Biochemist: The target is the PAZ domain-containing protein from Caenorhabditis brenneri.
Target sequence: MEIVRLLDGLKDTYGPLNLTNKYILDVNRALEDLGELRIFHKADGRIETGRIQLSFFDSSRHLGRRHGRMEVLKWYMERGIHLRRPYDRLVYVEGPYRRVYAVEQILII
Starting antibody, heavy and light variable domains: VH: QVQLQESGPGLVKPSETLSLTCAVSGYSDKRRYGVGWIRQPPGKGLEWIGSIFALRTTLYNPSLKSRVTISVDTSKNQFSLKLSSVTAADTAVYYCAGIRLFRGYFENWGQGTLVTVSS VL: QSVLTQPPSVSAAPGQKVTISCSGSSSNIGSYRVSWYQQLPGTAPKRLIYDNNKRSSGIPDRFSGSKSGTSATLGITGLQTGDEADYYCGTRDDGIPGVFGGGTKLEIK

Modelled complex:
Amino acid sequence: MEIVRLLDGLKDTYGPLNLTNKYILDVNRALEDLGELRIFHKADGRIETGRIQLSFFDSSRHLGRRHGRMEVLKWYMERGIHLRRPYDRLVYVEGPYRRVYAVEQILII
Amino acid sequence: QVQLQESGPGLVKPSETLSLTCAVSGYSDKRRYGVGWIRQPPGKGLEWIGSIFALRTTLYNPSLKSRVTISVDTSKNQFSLKLSSVTAADTAVYYCAGIRLFRGYFENWGQGTLVTVSS
Amino acid sequence: QSVLTQPPSVSAAPGQKVTISCSGSSSNIGSYRVSWYQQLPGTAPKRLIYDNNKRSSGIPDRFSGSKSGTSATLGITGLQTGDEADYYCGTRDDGIPGVFGGGTKLEIK
Repeated sequence: MEIVRLLDGLKDTYGPLNLTNKYILDVNRALEDLGELRIFHKADGRIETGRIQLSFFDSSRHLGRRHGRMEVLKWYMERGIHLRRPYDRLVYVEGPYRRVYAVEQILII
Repeated sequence: QVQLQESGPGLVKPSETLSLTCAVSGYSDKRRYGVGWIRQPPGKGLEWIGSIFALRTTLYNPSLKSRVTISVDTSKNQFSLKLSSVTAADTAVYYCAGIRLFRGYFENWGQGTLVTVSS
Repeated sequence: QSVLTQPPSVSAAPGQKVTISCSGSSSNIGSYRVSWYQQLPGTAPKRLIYDNNKRSSGIPDRFSGSKSGTSATLGITGLQTGDEADYYCGTRDDGIPGVFGGGTKLEIK
């Protein structure tokens, strides 16, 4: 089984992930074409399967304000994790309950 | 096992369009597969021309982008390269090589085809 | 004129070891994953190393890759006459989604 860091895969394909909206549309289109992925969240070992998308906003409108950038950074910081890329777009799995993750914390398994 | 094979005319006249096809076999998930085109002038190094993956995302070498079109016919697993307005500087061996989106670039290469631009 | 610089040639005797360097910048090797390719005389390139240091299937462990800062290195130990070939590094650059080094000819004495 070959494990891939999502950040590396996206960067190799699309270049810098510096949060421009134009770039995000192209990436999300490609992610839709990939279909379902199995991902591993390094911080807590959570595994999800589904289509993934980069969030257009600093906070997810799904699941309320608790999924905003500041809430995500706080969640990681409480676990001793200081993100190297705290201002990159967040990633989520499509579905009714959209938990957001830092891209640097996601492995494709 | 993934296999790639280039085909197309070996001789192209200056100012015309170079047109090549890459046939791909042996992959199981065409949505995550792509092809890169690379060329090598005789006695020289490798130059990336462009890539297509996720069935529609294309990237081109900026030095060639005004003259290059890469496309795919997913029903036939065939990829195409067109390079317009060719000159003698475009004489090279042309390769297609496989891309697994996110997982690896240029894992498998075709055998290459020499295209000579001559009047 | 490549953004990735390799020595034009290296040489060694059978049984010895060599390293082949690939020098770039923060806009390529410093940011993106590196691959290495072997091109035997008269043949198409073959990928040896990907993801900086992972061997492709069927590649013996005497081939190794590493990356530090803005440079990458291919190591070959136990040199055999069949290793005489051209070797290329490849990666992404911020401005050019695919770049190769100029190539290194390995001569076995």
Every structure and every verdict on binding here is computed, not measured; residues are numbered sequentially along each chain. The start is the first working design. Will changing heavy R to Y at position 32 (CDR-H1), heavy Y to H at position 105 (CDR-H3) and light Y to S at position 32 (CDR-L1) let the binder engage the target more strongly?

Structural biologist: No, far less strongly, by prediction, so the working design stays. Heavy R32 hydrogen-bonds to the backbone of the target's L34 and E36 and packs on L34. Heavy Y105 hydrogen-bonds to target T13, and light Y32 covers target K11 and G15. The variant can't be placed reliably, so its contacts are unknown. Losing the positive charge at heavy 32 may contribute, but three edits share the result.

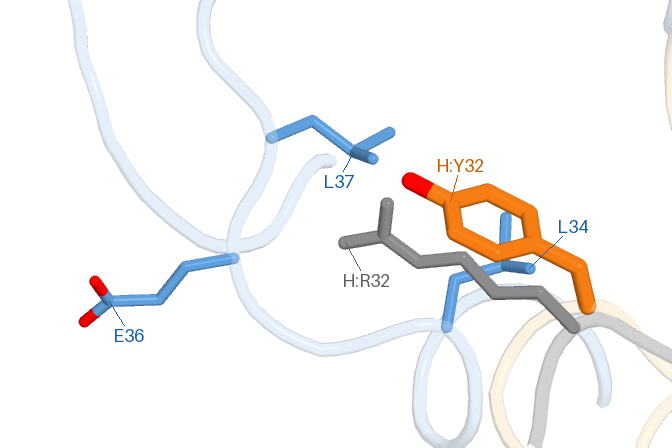
Heavy R to Y at position 32 near target L34, E36 and L37, with the old side chain gray, the new one orange and the target's residues blue. Only one of the repeated predictions is pictured each time, with dashes for its possible hydrogen bonds; the text goes by what most predictions agree on, which may be fewer bonds.

Biochemist: Would you be able to tell me whether heavy F to Y at position 102 with heavy Y to F at position 105, both in CDR-H3, damages the interface?

Structural biologist: Yes, binding likely suffers, and the working design stands. F102 sits among the target's G9, L10, L31, L34 and I108; Y102 keeps only I108 and adds V4. F105 swaps the hydrogen bond to T13 for packing on D12. Heavy T57 gains Y14, but heavy R103 loses its contacts with E2 and V4. A polar hydroxyl probably suits that largely greasy pocket poorly, though the edits aren't separated.

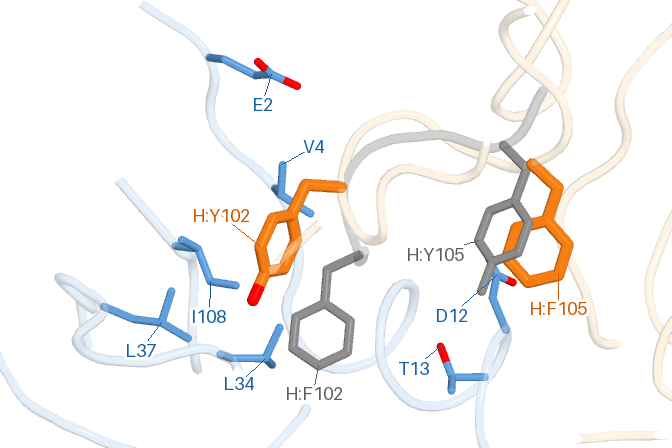
Heavy F to Y at position 102 and Y to F at position 105, with target E2, V4, D12, T13, L34, L37 and I108.

Biochemist: Tell me if heavy T to V at position 57 (CDR-H2), heavy F to W at position 102 and light R to L at position 33 (CDR-L1) compromise binding.

Structural biologist: Yes, binding is predicted to be badly compromised; nothing carries forward. Light R33 packs on target D8 and forms a salt bridge with D12, which leucine cannot do. Heavy F102 fills the greasy pocket, while T57 only grazes Y14 and A30. The model gives no trustworthy position for the variant. The lost charge is a plausible cause, not an isolated one.

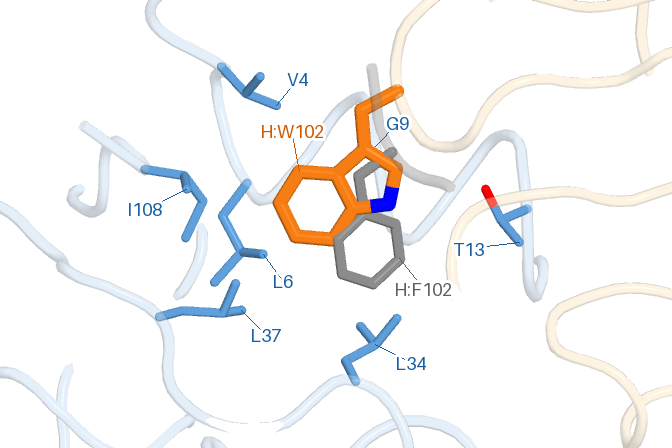
Heavy F to W at position 102, with target V4, L6, G9, T13, L34, L37 and I108.

Biochemist: Would the variant with heavy R to S at position 31, heavy R to N at position 32 and light R to D at position 92 (CDR-L3) be preferred over the working design?

Structural biologist: No, the working design is predicted to bind far better. Heavy R31 packs on target D33, and heavy R32 holds the backbone of L34 and E36. Light R92 hydrogen-bonds to the backbone of D12 and T13 and packs on D12 and G15. No dependable complex emerges for the variant. Putting D92 beside the target's D12 likely sets like charges against each other, though the two arginine losses in CDR-H1 may matter as much.

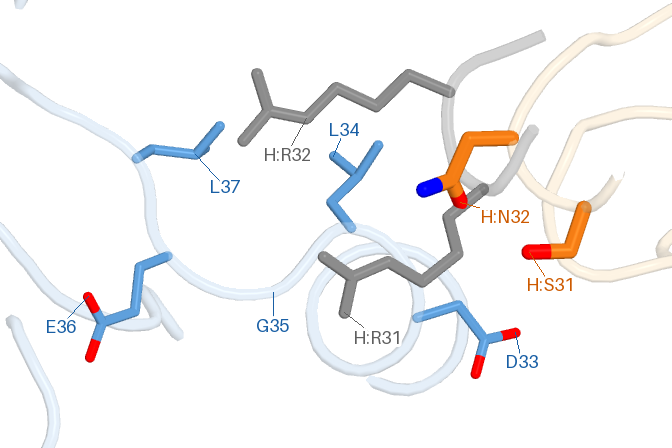
Heavy R to N at position 32 and R to S at position 31, laid onto the earlier design's pose, with target D33, L34, G35, E36 and L37.

Biochemist: Explain what heavy R to L at position 56 (CDR-H2), light S to G at position 31 (CDR-L1) and light D to A at position 94 (CDR-L3) do to binding.

Structural biologist: They are predicted to impair it severely, so the working design is kept. Heavy R56 packs on target R29 and makes a salt bridge with D33. Light S31 hydrogen-bonds to K11 through its own backbone, and light D94 has only slight contact with P16. The new arrangement is too uncertain to read. Leucine cannot replace the salt bridge, which may explain part of the loss.

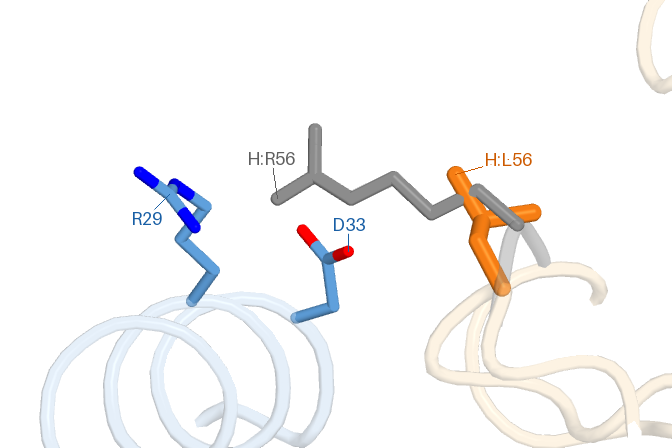
Heavy R to L at position 56, with target R29 and D33.

Biochemist: Does heavy F to D at position 53 (CDR-H2), with light R to T at position 33 and light Y to V at position 50 (framework), make the association less stable?

Structural biologist: Yes, much less stable, according to the prediction; the working design remains. Heavy F53 packs on target T13, light R33 pairs with D12, and light Y50 hydrogen-bonds to E2 and packs on it. The variant's pose is unreliable. Threonine has no charge to offer D12, a likely cost, but the trial can't divide the blame.

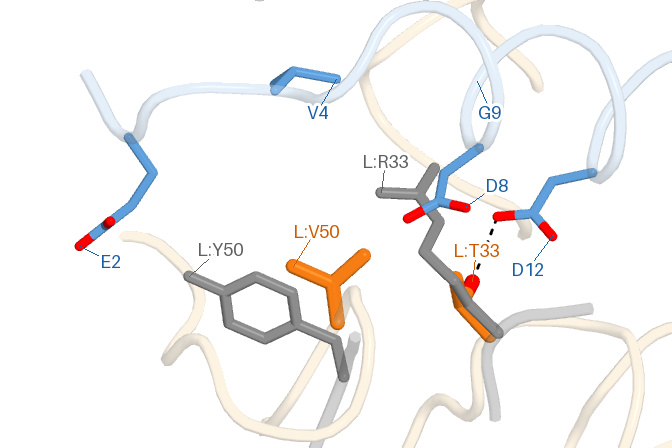
Light R to T at position 33 and Y to V at position 50, with target E2, V4, D8, G9 and D12.

Biochemist: Will heavy R to L at position 32, heavy Y to N at position 105 and light Y to R at position 32 let the binder engage the target more strongly?

Structural biologist: No, far less strongly, as modelled, and the edits are dropped. Heavy R32 bonds to the backbone of target L34 and E36, Y105 bonds to T13, and light Y32 packs on K11 and G15. The modelling leaves the replacements without a credible placement. Leucine can pack but cannot form R32's hydrogen bonds, and light R32 would bring positive charge near K11; either could hurt.

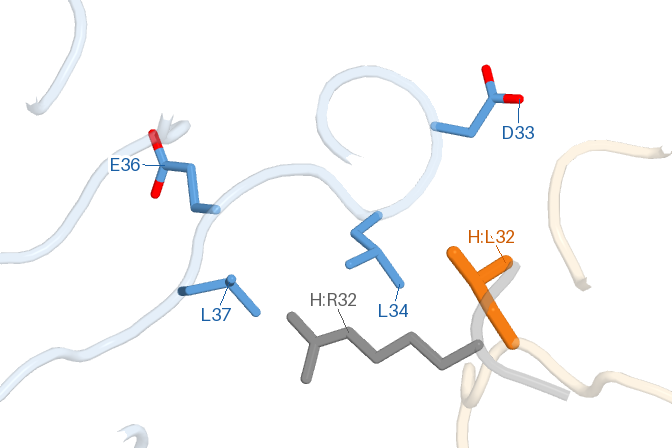
Heavy R to L at position 32, laid onto the earlier design's pose, with target D33, L34, E36 and L37.

Biochemist: Would you be able to tell me whether heavy F to G at position 53 and heavy A to H at position 54, both in CDR-H2, damage the interface?

Structural biologist: Yes, binding likely suffers, and the working design is unchanged. F53 loses its packing on target T13, since glycine has no side chain to offer. A54 merely brushes A30 and D33, and H54 finds no lasting contact either. Neighboring heavy L55 picks up A30 and L34, apparently without making up the difference.

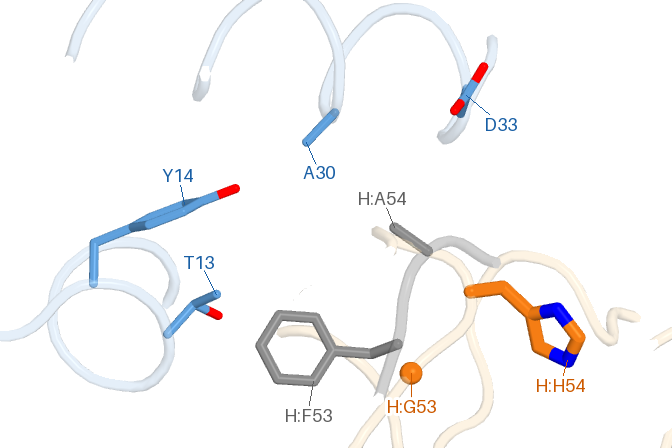
Heavy A to H at position 54 and F to G at position 53, with target T13, Y14, A30 and D33.

Biochemist: Tell me if heavy L to P at position 59 (CDR-H2), heavy L to F at position 101 (CDR-H3) and light Y to R at position 32 compromise binding.

Structural biologist: Yes, binding is predicted to be heavily compromised; the working design holds its place. Heavy L101 packs on target L34, L59 lies at the margin near T13, and light Y32 covers K11 and G15. No firm pose shows where the new residues go. Bulkier phenylalanine may crowd the site by L34, but the other two edits could be equally responsible.

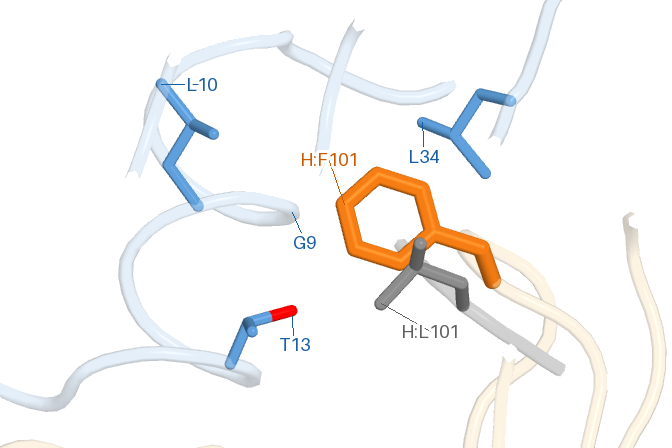
Heavy L to F at position 101, with target G9, L10, T13 and L34.

Biochemist: Would the variant with heavy R to H at position 56 and light Y to R at position 50 be preferred over the working design?

Structural biologist: No; neither is predicted to bind better, so the edits are not adopted. H56 still packs on target R29 and replaces the salt bridge to D33 with a hydrogen bond and packing. Light R50 gains a salt bridge with E2, as opposite charges allow. Light D51 also no longer sits near like-charged D8, but heavy R103 loses its hydrogen bond to E2's backbone. Gains and losses seem to offset.

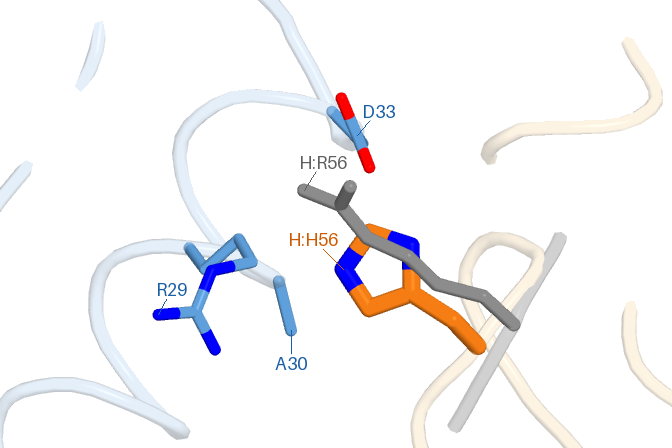
Heavy R to H at position 56, with target R29, A30 and D33.

Biochemist: Explain what heavy R to F at position 31 and heavy R to I at position 56 do to binding.

Structural biologist: They are expected to impair it, and the working design stays. F31 loses R31's packing on target D33, and I56 keeps R29 but gives up the salt bridge with D33. Light Y50 also stops packing on E2. Heavy F102 gains V4 and heavy Y105 bonds to D12's backbone, yet these don't seem to compensate. Acidic D33 has probably lost its positively charged partners.

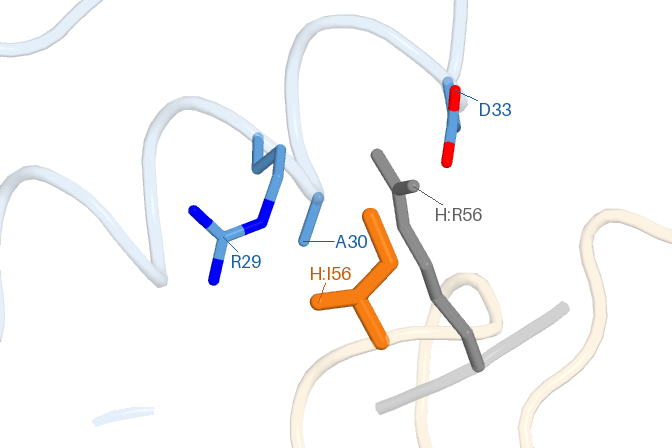
Heavy R to I at position 56, with target R29, A30 and D33.

Biochemist: Does heavy L to Q at position 59, with heavy L to V at position 101 and light K to R at position 54 (CDR-L2), make the association less stable?

Structural biologist: No, the association is predicted to become more stable, and all three edits carry forward. Q59 turns a marginal contact into a hydrogen bond with the backbone of target T13. V101 still packs on L34. Light R54, where K54 only skirted I3, forms a salt bridge with E2 and bonds to I3's backbone. Heavy R31, R32 and A54 also gain packing on L34, L37 and D33 respectively. The new polar contacts likely help, but their shares are unknown.

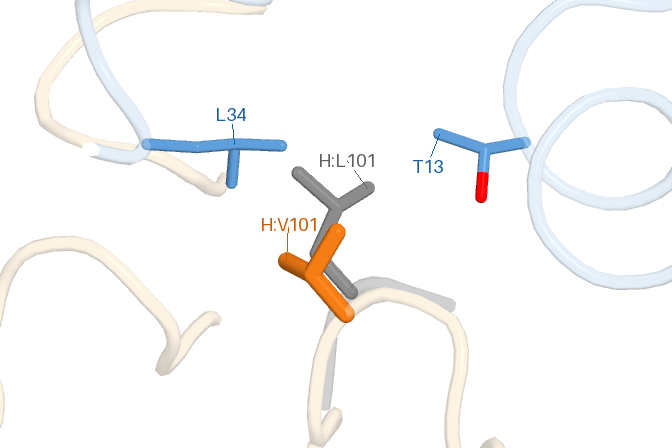
Heavy L to V at position 101, with target T13 and L34.

Biochemist: On that new working design, will heavy F to Y at position 53, light Y to E at position 32 and light Y to E at position 50 let the binder engage the target more strongly?

Structural biologist: No, far less strongly, by prediction; the working design is retained. F53 packs on target T13, light Y32 on K11, and light Y50 both packs on E2 and hydrogen-bonds to it. The variant's placement can't be trusted. Light E50 would face the target's E2 with like charge, one probable problem among three changes.

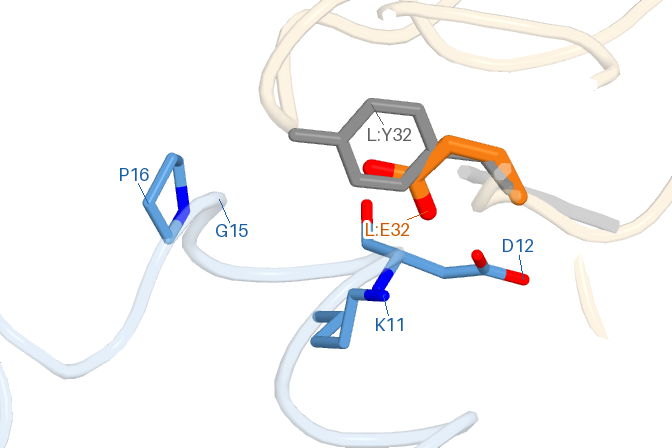
Light Y to E at position 32, laid onto the earlier design's pose, with target K11, D12, G15 and P16.

Biochemist: Would you be able to tell me whether heavy R to K at position 32 and heavy A to S at position 54 damage the interface?

Structural biologist: No, they likely benefit binding, and both join the working design. K32 keeps the hydrogen bonds to the backbone of target L34 and E36, and packs on L34 as well as L37. S54 still packs on D33 but drops L34, while light Y32 gains D12. Lysine preserves the positive charge, which may be why this change at 32 is tolerated; the gain itself can't be assigned to either edit.

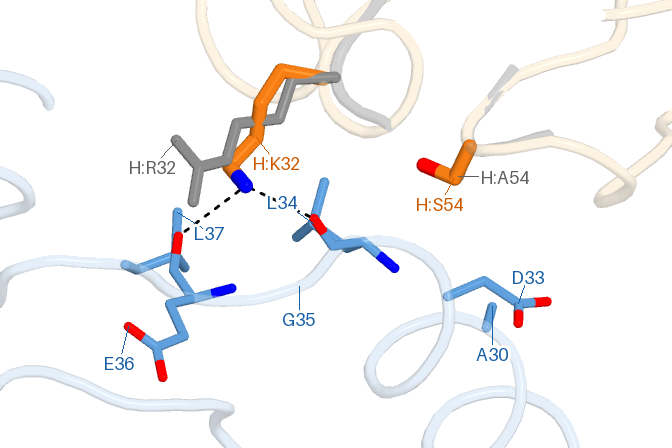
Heavy R to K at position 32 and A to S at position 54, with target A30, D33, L34, G35, E36 and L37.

Biochemist: Tell me if heavy R to H at position 56 and light R to S at position 33 compromise binding in this updated design.

Structural biologist: Yes, binding is predicted to be compromised, so neither is kept. H56 exchanges the salt bridge with target D33 for a hydrogen bond. S33 still hydrogen-bonds to D12 but loses its salt bridge and the packing on D8 and D12. Heavy S54 gains a bond to D33, while heavy R31 loses one to D33's backbone, F53 loses Y14 and light Y32 loses D12. Less positive charge facing the target's acids is the likely theme.

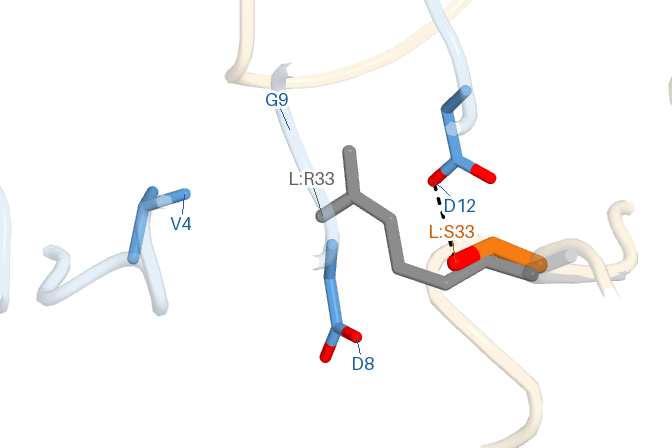
Light R to S at position 33, with target V4, D8, G9 and D12.

Biochemist: Would the variant with heavy T to L at position 57 and heavy Y to D at position 105 be preferred over the working design?

Structural biologist: No, the working design is predicted to bind far better and remains in place. T57 packs on target A30; larger L57 turns to Y14 and Y23. Y105 has slight contact with D12 and T13, and D105 has none that lasts. Heavy R56 gains R29 and F102 gains L31 and a backbone hydrogen bond to T13. However, R31 loses its bond to D33's backbone, and K32 loses L34. The bulk of L57 may disturb the neighboring contacts, though D105 could contribute.

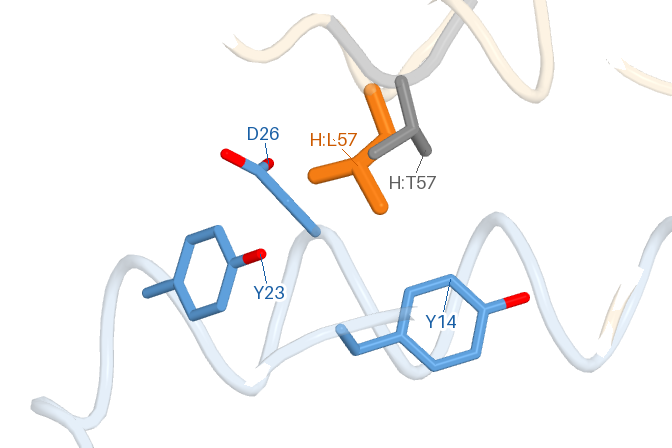
Heavy T to L at position 57, with the old binder laid onto the new pose and target Y14, Y23 and D26 drawn.

Biochemist: Explain what heavy R to K at position 103 (CDR-H3), light Y to F at position 32 and light R to F at position 92 do to binding.

Structural biologist: They are predicted to impair it greatly, and the working design is left as it was. Heavy R103 bonds to the backbone of target E2 and packs on V4. Light Y32 packs on K11 and D12. Light R92 bonds to the backbone of D12 and T13 and packs on D12, Y14 and G15. The variant has no reliable pose. F92 cannot make R92's hydrogen bonds, a likely loss, but the trial doesn't isolate it.

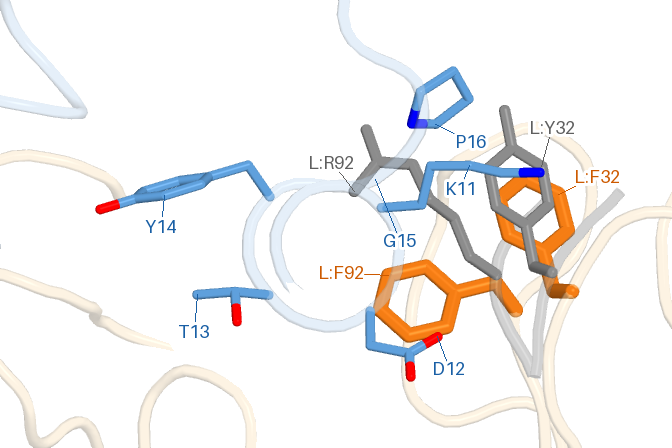
Light R to F at position 92 and Y to F at position 32, with target K11, D12, T13, Y14, G15 and P16.

Biochemist: Which design is best overall, then?

Structural biologist: The one carrying heavy K32, S54, Q59 and V101 with light R54. It is predicted to bind far better than the start.
Best design: VH: QVQLQESGPGLVKPSETLSLTCAVSGYSDKRKYGVGWIRQPPGKGLEWIGSIFSLRTTQYNPSLKSRVTISVDTSKNQFSLKLSSVTAADTAVYYCAGIRVFRGYFENWGQGTLVTVSS VL: QSVLTQPPSVSAAPGQKVTISCSGSSSNIGSYRVSWYQQLPGTAPKRLIYDNNRRSSGIPDRFSGSKSGTSATLGITGLQTGDEADYYCGTRDDGIPGVFGGGTKLEIK

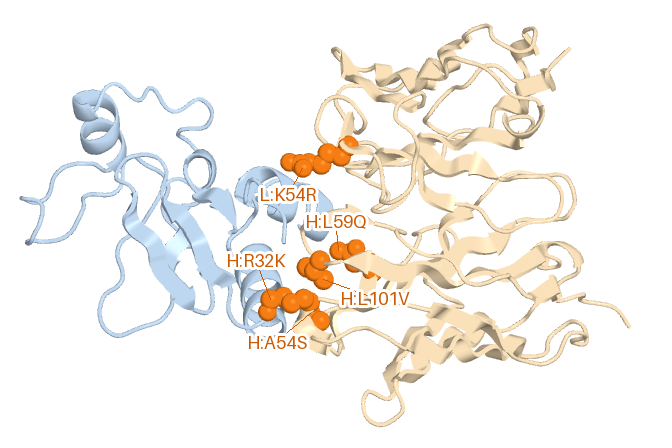
The whole final complex, with the target pale blue, the binder pale orange and the side chains that differ from the start shown as orange spheres.

Biochemist: What does this target want from a binder?

Structural biologist: The predictions favor positive charge around its acidic residues. Heavy R56 answers D33, and light R33 answers D12; every neutral replacement at light 33 came with a weaker prediction. Histidine at heavy 56 is less clear, level in one pairing and worse in another. Heavy 32 favors lysine or arginine, which reach the backbone of L34 and E36, over Y, N or L. Light R92 looks similarly valuable beside D12 and T13.

The greasy pocket around L10, L34 and I108 favors phenylalanine at heavy 102; both tyrosine and tryptophan came with losses. Heavy 101 seems to prefer a modest greasy side chain against L34, and heavy 53 an aromatic phenylalanine near T13. Polar glutamine at heavy 59 and arginine at light 54 accompany a predicted gain. Light 32 favors tyrosine over every substitute tried, and light 50 accepts tyrosine or perhaps arginine near E2.

The things to avoid are acidic side chains facing E2 or D12, loss of the arginines, and extra bulk at heavy 57. Most of these edits were tested in groups, so each lesson remains a predicted tendency until it is tested alone.